# Tuning a nanobody against profilin

Target, profilin from Rhabditomorpha: MSGWDAYINTITGASPAIKRAAIVDGTSGAVWARTQDANTFSATEAELKKFVSLFDNLSDVPAQGADLEDVHYIVPRTEENLIFGKKDKSGFFAAKTKSAVLIAVYEGENQVSAQVRASVEKLAKYLESIGY

Starting nanobody (VHH): EVQLVESGGGLVQPGGSLRLSCAASDYPLSRYNMGWYRQAPGKGREFVAAINILGTTKYADSVKGRFTISRDNSKNTVYLQMNSLRAEDTAVYYCAARSPSYKTYQYWGQGTQVTVSS

Predicted complex (target, then binder):
């Protein structure tokens, strides 16, 4: 298990609502770690390269939405270094650090989404504090 | 190297409470997953509670509902609040730290004695 896999376990362990997660290179979208086995995060590197590029122009993202794992999400709004998408009763949060993008895919509404956001932001801040 | 110092142990009657503290002065504990372990005479070291860098907690079944682990990053301190103490909680309690990327604890304190006796 790579050291990056431990961070995947950290974020999925923060809430049972977090079903899949990944940490990817902030420029290329290359996968550093992801959930595997029964809950494989299945986005391709081509899809992830497109996805991480959304952070280059956050104001445009709500108009076009975002795709992960061949699923299209509506993006209601963005914030600095944060994109969140919705589809039905599920969604994602993606936070950009200096080097990486941390992605968590979850199921649940309102209070669940707030808890997931808090967990993603805390881990992103931690990764920045250690140089990523 | 992280140096951990436990405090707050002592003698207490059954049903009583103690709060253990674990502090370090030279390194931010906020960067570590923290745990409490205990060891009774003649027994192996046993997991009690853990808190990770996100604040997610885990507890041994034997202490759930009675013990609470918490952390105060501004004081660089981790706490174990122990309520409804029982004779079987008598042990030396150890604070431990590990980087989130490690499976095993890297740093251990010297321990603080907790004795629950009438």
């Amino acid at each position: 298990m790579s050291g990056w896999d431990a961070y995947i376990n950290t974020i999925t362990g923060a809430s049972p609502a977090i079903k899949r997660a990944a940490i990817v290179d902030g420029t290329s979208g290359a996968v550093w770690a992801r959930t595997q086995d029964a809950n494989t995060f299945s986005a391709t590197e081509a899809e992830l390269k497109k996805f991480v590029s959304l952070f280059d122009n956050l104001s445009d993202v709500p108009a076009q939405g975002a795709d992960l794992e061949d699923v299209h999400y509506i993006v209601p709004r963005t914030e600095e270094n944060l994109i969140f998408g919705k589809k039905d009763k599920s969604g994602f949060f993606a936070a950009k650090t200096k080097s990486a993008v941390l992605i968590a895919v979850y199921e649940g509404e309102n209070q669940v989404s707030a808890q997931v956001r808090a967990s993603v932001e805390k881990l992103a801040k931690y990764l920045e504090s250690i140089g990523y | 190297e992280v140096q951990l110092v436990e405090s707050g142990g002592g003698l207490v009657q059954p049903g009583g409470s103690l709060r253990l503290s674990c502090a370090a002065s030279d390194y931010p504990l906020s960067r570590y997953n923290m745990g409490w372990y205990r060891q009774a005479p003649g027994k192996g070291r046993e997991f009690v509670a853990a808190i990770n860098i996100l604040g997610t907690t885990k507890y041994a079944d034997s202490v759930k509902g009675r013990f609470t682990i918490s952390r105060d990053n501004s004081k660089n301190t981790v706490y174990l609040q122990m309520n409804s103490l029982r004779a079987e909680d008598t042990a030396v309690y150890y604070c431990a730290a590990r980087s989130p990327s490690y499976k095993t604890y890297q740093y251990w304190g010297q321990g603080t004695q907790v004795t629950v006796s009438s």

The site lay on the helices near profilin's two ends. Numbering is sequential along each chain and follows no antibody scheme. In the nanobody's CDR1, Arg31 rested against target Tyr126, made a backbone hydrogen bond to it, and hydrogen-bonded to the backbone of target Ser129. In CDR2, Ile53 also met target Tyr126, while Leu54 sat among target Thr10, Ile11, Lys122 and Leu123. In CDR3, Pro100 lay against target Tyr7 and Tyr126, Ser101 against target Gly3, and Lys103 against target Met1.

All structures and outcomes here were computed rather than measured, so real binding may differ. Every replacement was made in the nanobody, and "the template" means the best design at that point.

1. Ser30Asn replaced a CDR1 serine that only grazed target Tyr126. With it, predicted binding came out weaker than for the template, and the starting design stayed. The candidate could not be placed reliably on profilin, and the serine's faint contact did not explain the loss.

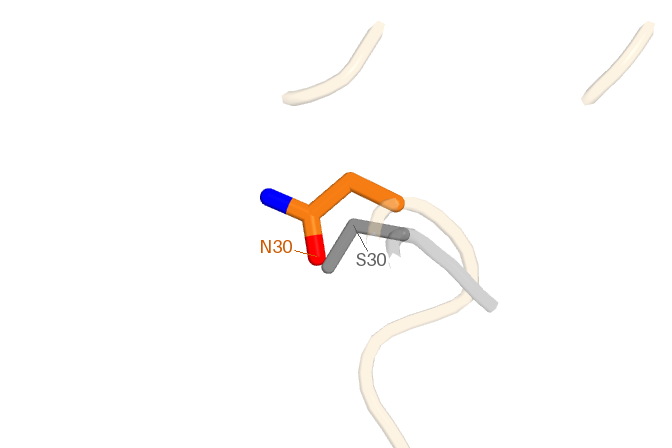
Ser30Asn, with no target residue near enough to draw; close-ups show the old side chain in gray, the new one in orange and any target residues in blue. The close-ups each come from a single predicted structure, whose polar contacts are dashed; the discussion ignores those that don't recur across predictions.

2. Gly55Asp + Tyr102Ser + Lys103Glu changed a CDR2 glycine and a CDR3 tyrosine, neither in steady contact with profilin, and the lysine beside target Met1. The modelled complex bound more tightly than the template, and this candidate took its place. Asp55 brushed target Lys122, Ser102 had no steady contact, Glu103 kept target Met1, and the unchanged Ser101 gained target Tyr7. A carboxylate near a lysine may have helped, but no single replacement could be credited.

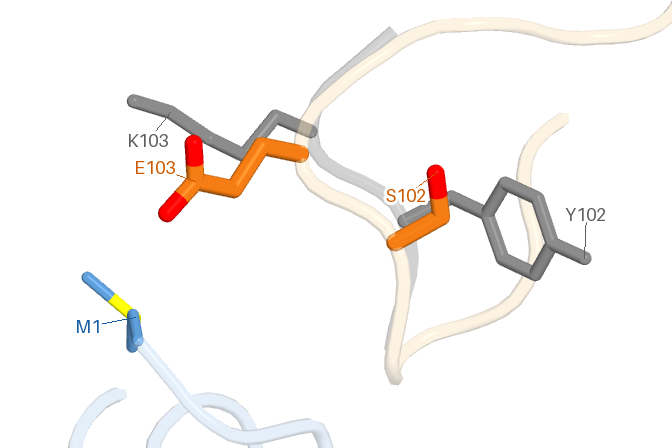
Lys103Glu and Tyr102Ser, with target Met1.

3. Asn52Gly removed a CDR2 side chain that lightly touched target Thr10. The predicted affinity trailed the template's by a wide margin, and no dependable binding mode emerged. So light a contact hardly accounted for that; the asparagine may have helped shape the loop carrying Ile53 and Leu54.

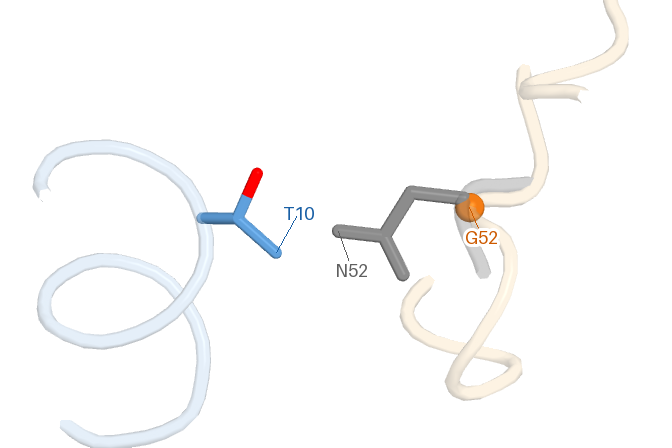
Asn52Gly laid onto the template's pose, with target Thr10.

4. Asn52Ser put a small polar side chain at the same position beside target Thr10. It was flagged as probably far looser than the template in the prediction. Its placement was uncertain too, suggesting that a shorter hydroxyl side chain could not do the amide's job.

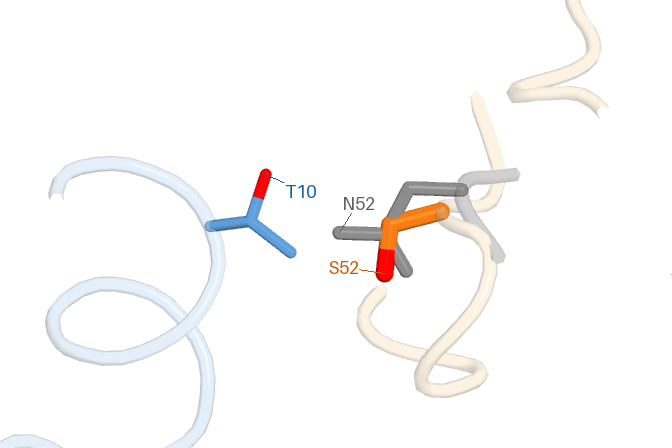
Asn52Ser, with target Thr10.

5. Leu54Phe + Asp55Leu + Ser101Thr altered the leucine among target Thr10, Ile11, Lys122 and Leu123, the aspartate near target Lys122, and the serine on target Gly3 and Tyr7. Swapped into the template, they severely impaired predicted binding and left no trustworthy contacts to read. Extra bulk at 54 and lost charge at 55 were both plausible causes, which this candidate could not separate.

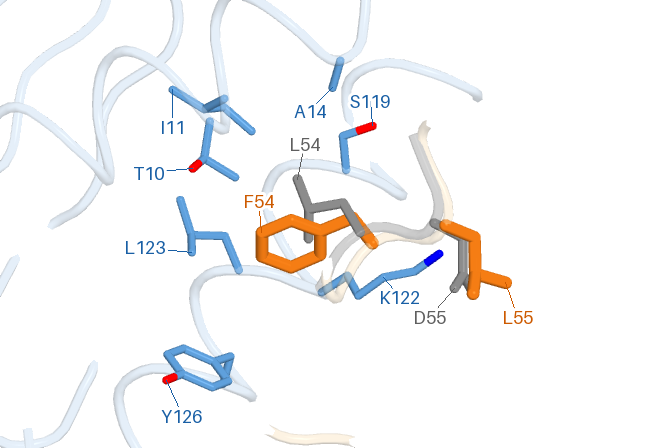
Leu54Phe and Asp55Leu laid onto the template's pose, with target residues including Thr10, Ile11, Lys122 and Leu123.

6. Leu54Gln introduced an amide where leucine had bridged target Thr10 and Ile11 on one helix and Lys122 and Leu123 on the other. The computed outcome was a steep decline in binding, without a well-defined complex. This largely nonpolar patch probably offered little to repay stripping water from an amide.

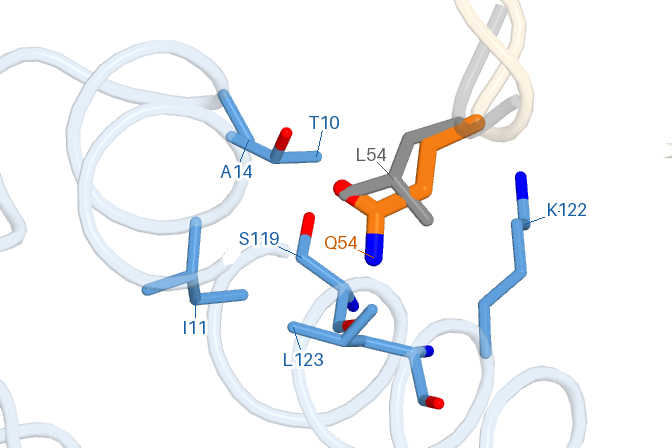
Leu54Gln overlaid on the template's pose, with target Thr10, Ile11, Ala14, Ser119, Lys122 and Leu123.

7. Asp55Asn neutralized the residue bordering target Lys122 while roughly keeping its shape. With this replacement, predicted binding came out far weaker than for the template. No reliable pose was found, but so conservative a swap pointed to the negative charge as the useful feature.

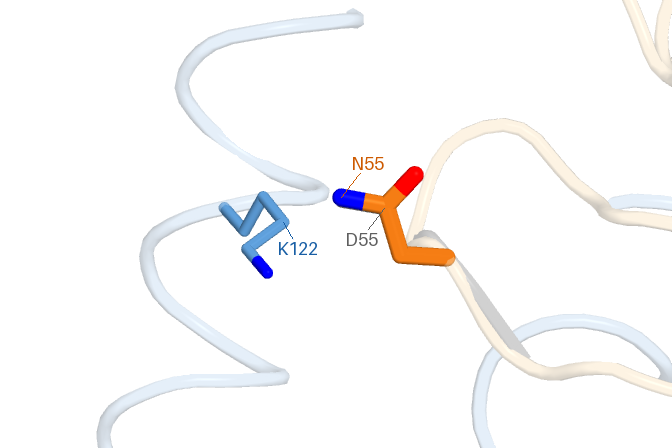
Asp55Asn overlaid on the template's pose, with target Lys122.

8. Leu54Arg + Asp55Ser + Glu103Trp replaced the leucine between the target helices, the aspartate by target Lys122 and the glutamate on target Met1. The complex was predicted to bind much less tightly than the template, and its geometry was unresolved. Adding a positive charge and removing a negative one near target Lys122 may have been costly; the tryptophan's share was unknown.

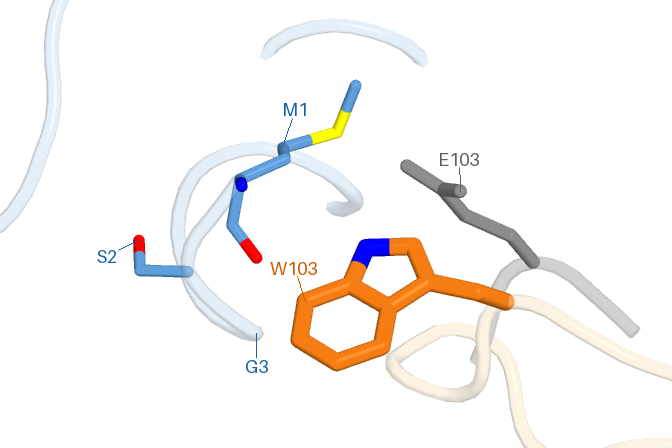
Glu103Trp laid onto the template's pose, with target Met1, Ser2 and Gly3.

9. Leu54Phe, now alone, put an aromatic ring where leucine touched target Thr10, Ile11, Lys122 and Leu123. Its expected affinity fell far short of the template's, and it found no convincing position on profilin. Hydrophobicity was apparently not enough, and the space probably suited a branched side chain better than a larger, flat ring.

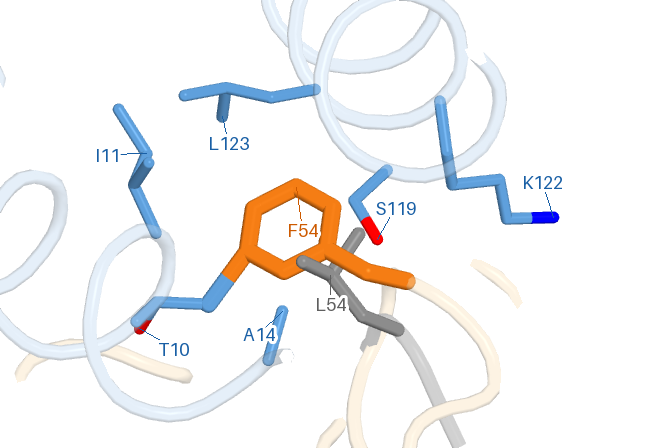
Leu54Phe, with target Thr10, Ile11, Ala14, Ser119, Lys122 and Leu123.

10. Arg31Val + Ile53Met + Ser101Ile changed the arginine bonded to target Tyr126 and Ser129, the isoleucine on target Tyr126, and the serine on target Gly3 and Tyr7. The prediction flagged this candidate as probably much looser than the template. Its contacts could not be assigned. Disturbed packing around target Tyr126 was one possible cause, though none of these replacements was tested alone.

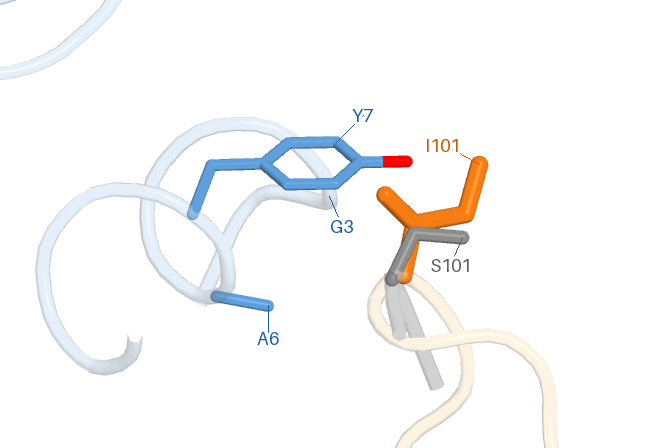
Ser101Ile laid onto the template's pose, with target Gly3, Ala6 and Tyr7.

11. Ser101Val exchanged the CDR3 serine on target Gly3 and Tyr7 for a small, branched, nonpolar residue. Swapped in, it boosted predicted binding, and the candidate became the template. Val101 kept both contacts and added target Ala6, probably because its methyl groups covered the shallow surface left by the target's glycine and alanine. In this model, Asp55 also formed a salt bridge with target Lys122.

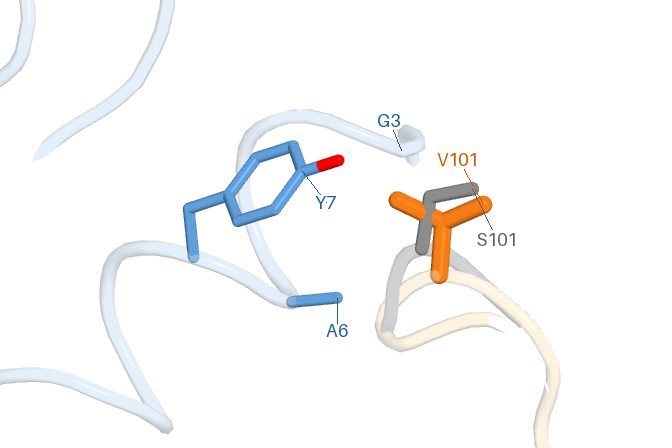
Ser101Val, with target Gly3, Ala6 and Tyr7.

12. Pro100Met put a flexible chain in place of the ring lying against target Tyr7 and Tyr126. The result was a large drop in computed binding relative to the template. Met100 kept both tyrosines and reached target Thr10, but Val101 lost target Ala6. Proline may have held CDR3 in a shape worth more than the added contact.

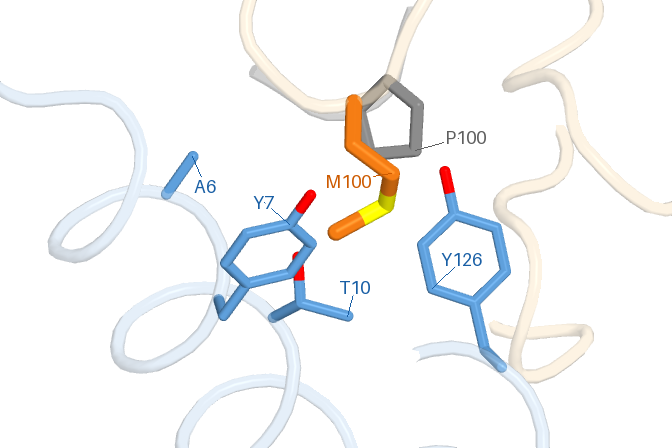
Pro100Met, with target Ala6, Tyr7, Thr10 and Tyr126.

13. Ser30Trp + Asp55Tyr + Val101Asn replaced the serine grazing target Tyr126, the aspartate paired with target Lys122, and the valine on target Gly3, Ala6 and Tyr7. With these, modelled binding came out far weaker than for the template, with no settled pose. Losing the salt bridge and making position 101 polar could both have contributed, as could the bulky tryptophan.

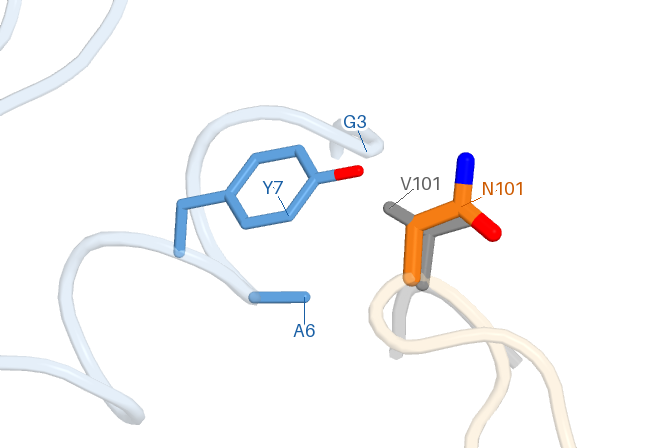
Val101Asn overlaid on the template's pose, with target Gly3, Ala6 and Tyr7.

14. Ile53Leu + Leu54Phe + Thr56Ser altered CDR2 at the isoleucine on target Tyr126, the leucine between the helices, and a threonine skimming target Gly13 and Ala14. The predicted complex held much less tightly than the template, and its arrangement was uncertain. Leu54Phe had been very costly alone, so little could be inferred about the other two.

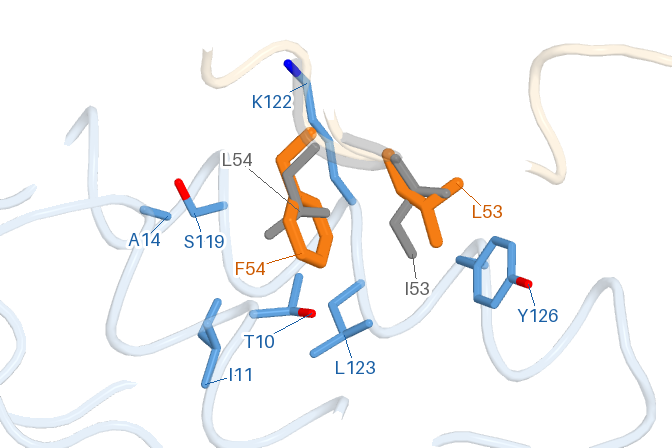
Leu54Phe and Ile53Leu laid onto the template's pose, with target residues including Thr10, Ile11, Leu123 and Tyr126.

15. Ser99Thr added a methyl group to a CDR3 residue with no steady target contact. The predicted affinity about equalled that of the template, which was kept. Thr99 made no lasting contact either, which probably explained the indifference.

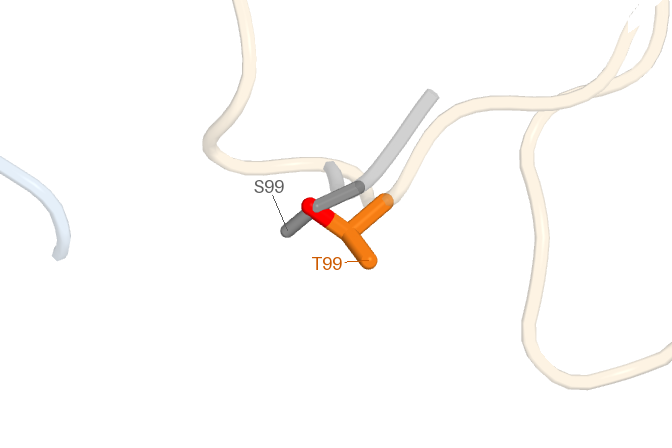
Ser99Thr, with no target residue close enough to draw.

16. Arg31Ser + Leu54Phe + Val101Phe shortened the arginine on target Tyr126 and Ser129, and enlarged both the leucine between the helices and the valine on target Gly3, Ala6 and Tyr7. It was flagged as probably far looser than the template, with no credible pose predicted. Leu54Phe again could have sufficed, masking the effects of the others.

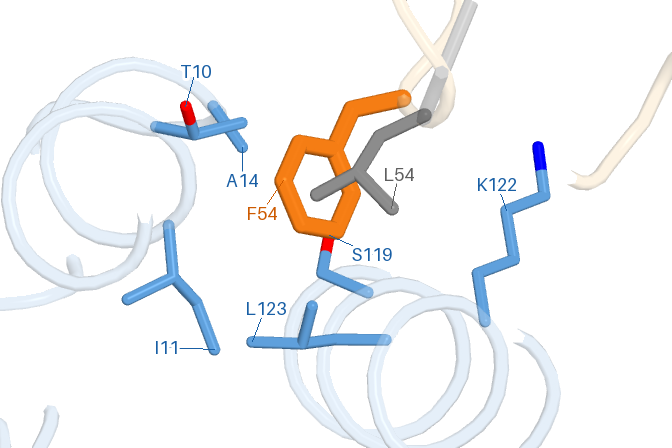
Leu54Phe in this combination, with target Thr10, Ile11, Ala14, Ser119, Lys122 and Leu123.

17. Pro100Phe placed an aromatic side chain where proline met target Tyr7 and Tyr126. Introduced into the template, it sharply impaired predicted binding, and no new contacts could be trusted. As with methionine, added bulk or the loss of proline's backbone constraint was the likely reason.

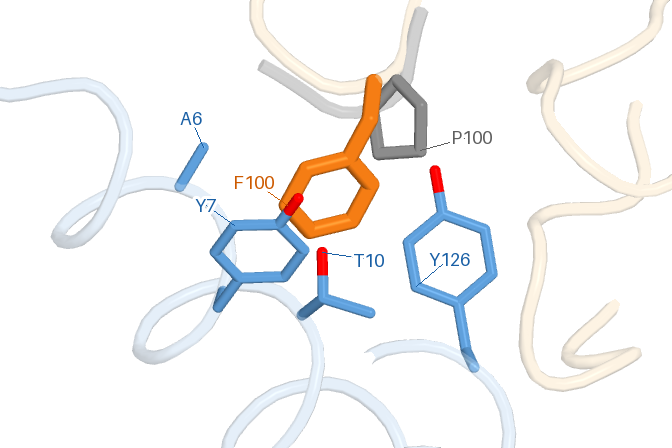
Pro100Phe, with target Ala6, Tyr7, Thr10 and Tyr126.

The best design overall was candidate 11, carrying Gly55Asp + Ser101Val + Tyr102Ser + Lys103Glu: EVQLVESGGGLVQPGGSLRLSCAASDYPLSRYNMGWYRQAPGKGREFVAAINILDTTKYADSVKGRFTISRDNSKNTVYLQMNSLRAEDTAVYYCAARSPVSETYQYWGQGTQVTVSS

It was predicted to bind far better than the starting nanobody, although confidence in its modelled interface was only moderate.

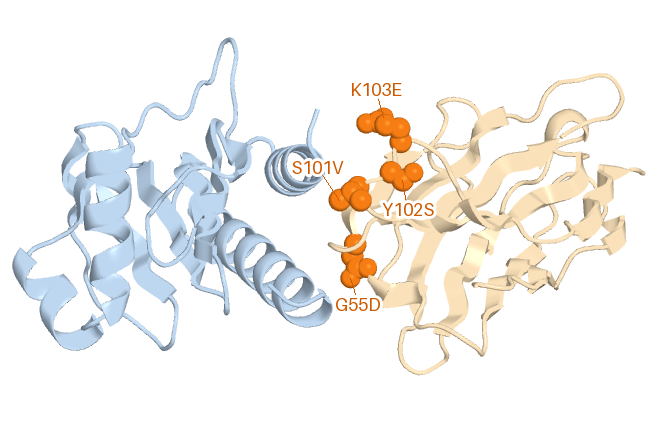
The whole final complex, with profilin in pale blue, the nanobody in pale orange and side chains that differ from the start as orange spheres.

The predictions favored compact nonpolar side chains against profilin's helices, with an acidic residue alongside. At binder position 54 that meant leucine, fitted among target Thr10, Ile11, Lys122 and Leu123, and at 55 an aspartate to pair with target Lys122. In CDR3 they favored Pro100 against target Tyr7 and Tyr126, and valine over serine at 101, covering target Gly3, Ala6 and Tyr7. Binder Arg31 and Ile53 completed the interface around target Tyr126, but they were only changed in combinations, as were positions 102 and 103, so the needs there remained open. Position 99 tolerated threonine without benefit.

The replacements to avoid, by these predictions, were a polar or aromatic residue at 54, a neutral one at 55 and a larger one at 100. Light contact did not make a position safe to change: replacing binder Asn52 with glycine or serine, and to a lesser degree Ser30 with asparagine, also weakened predicted binding.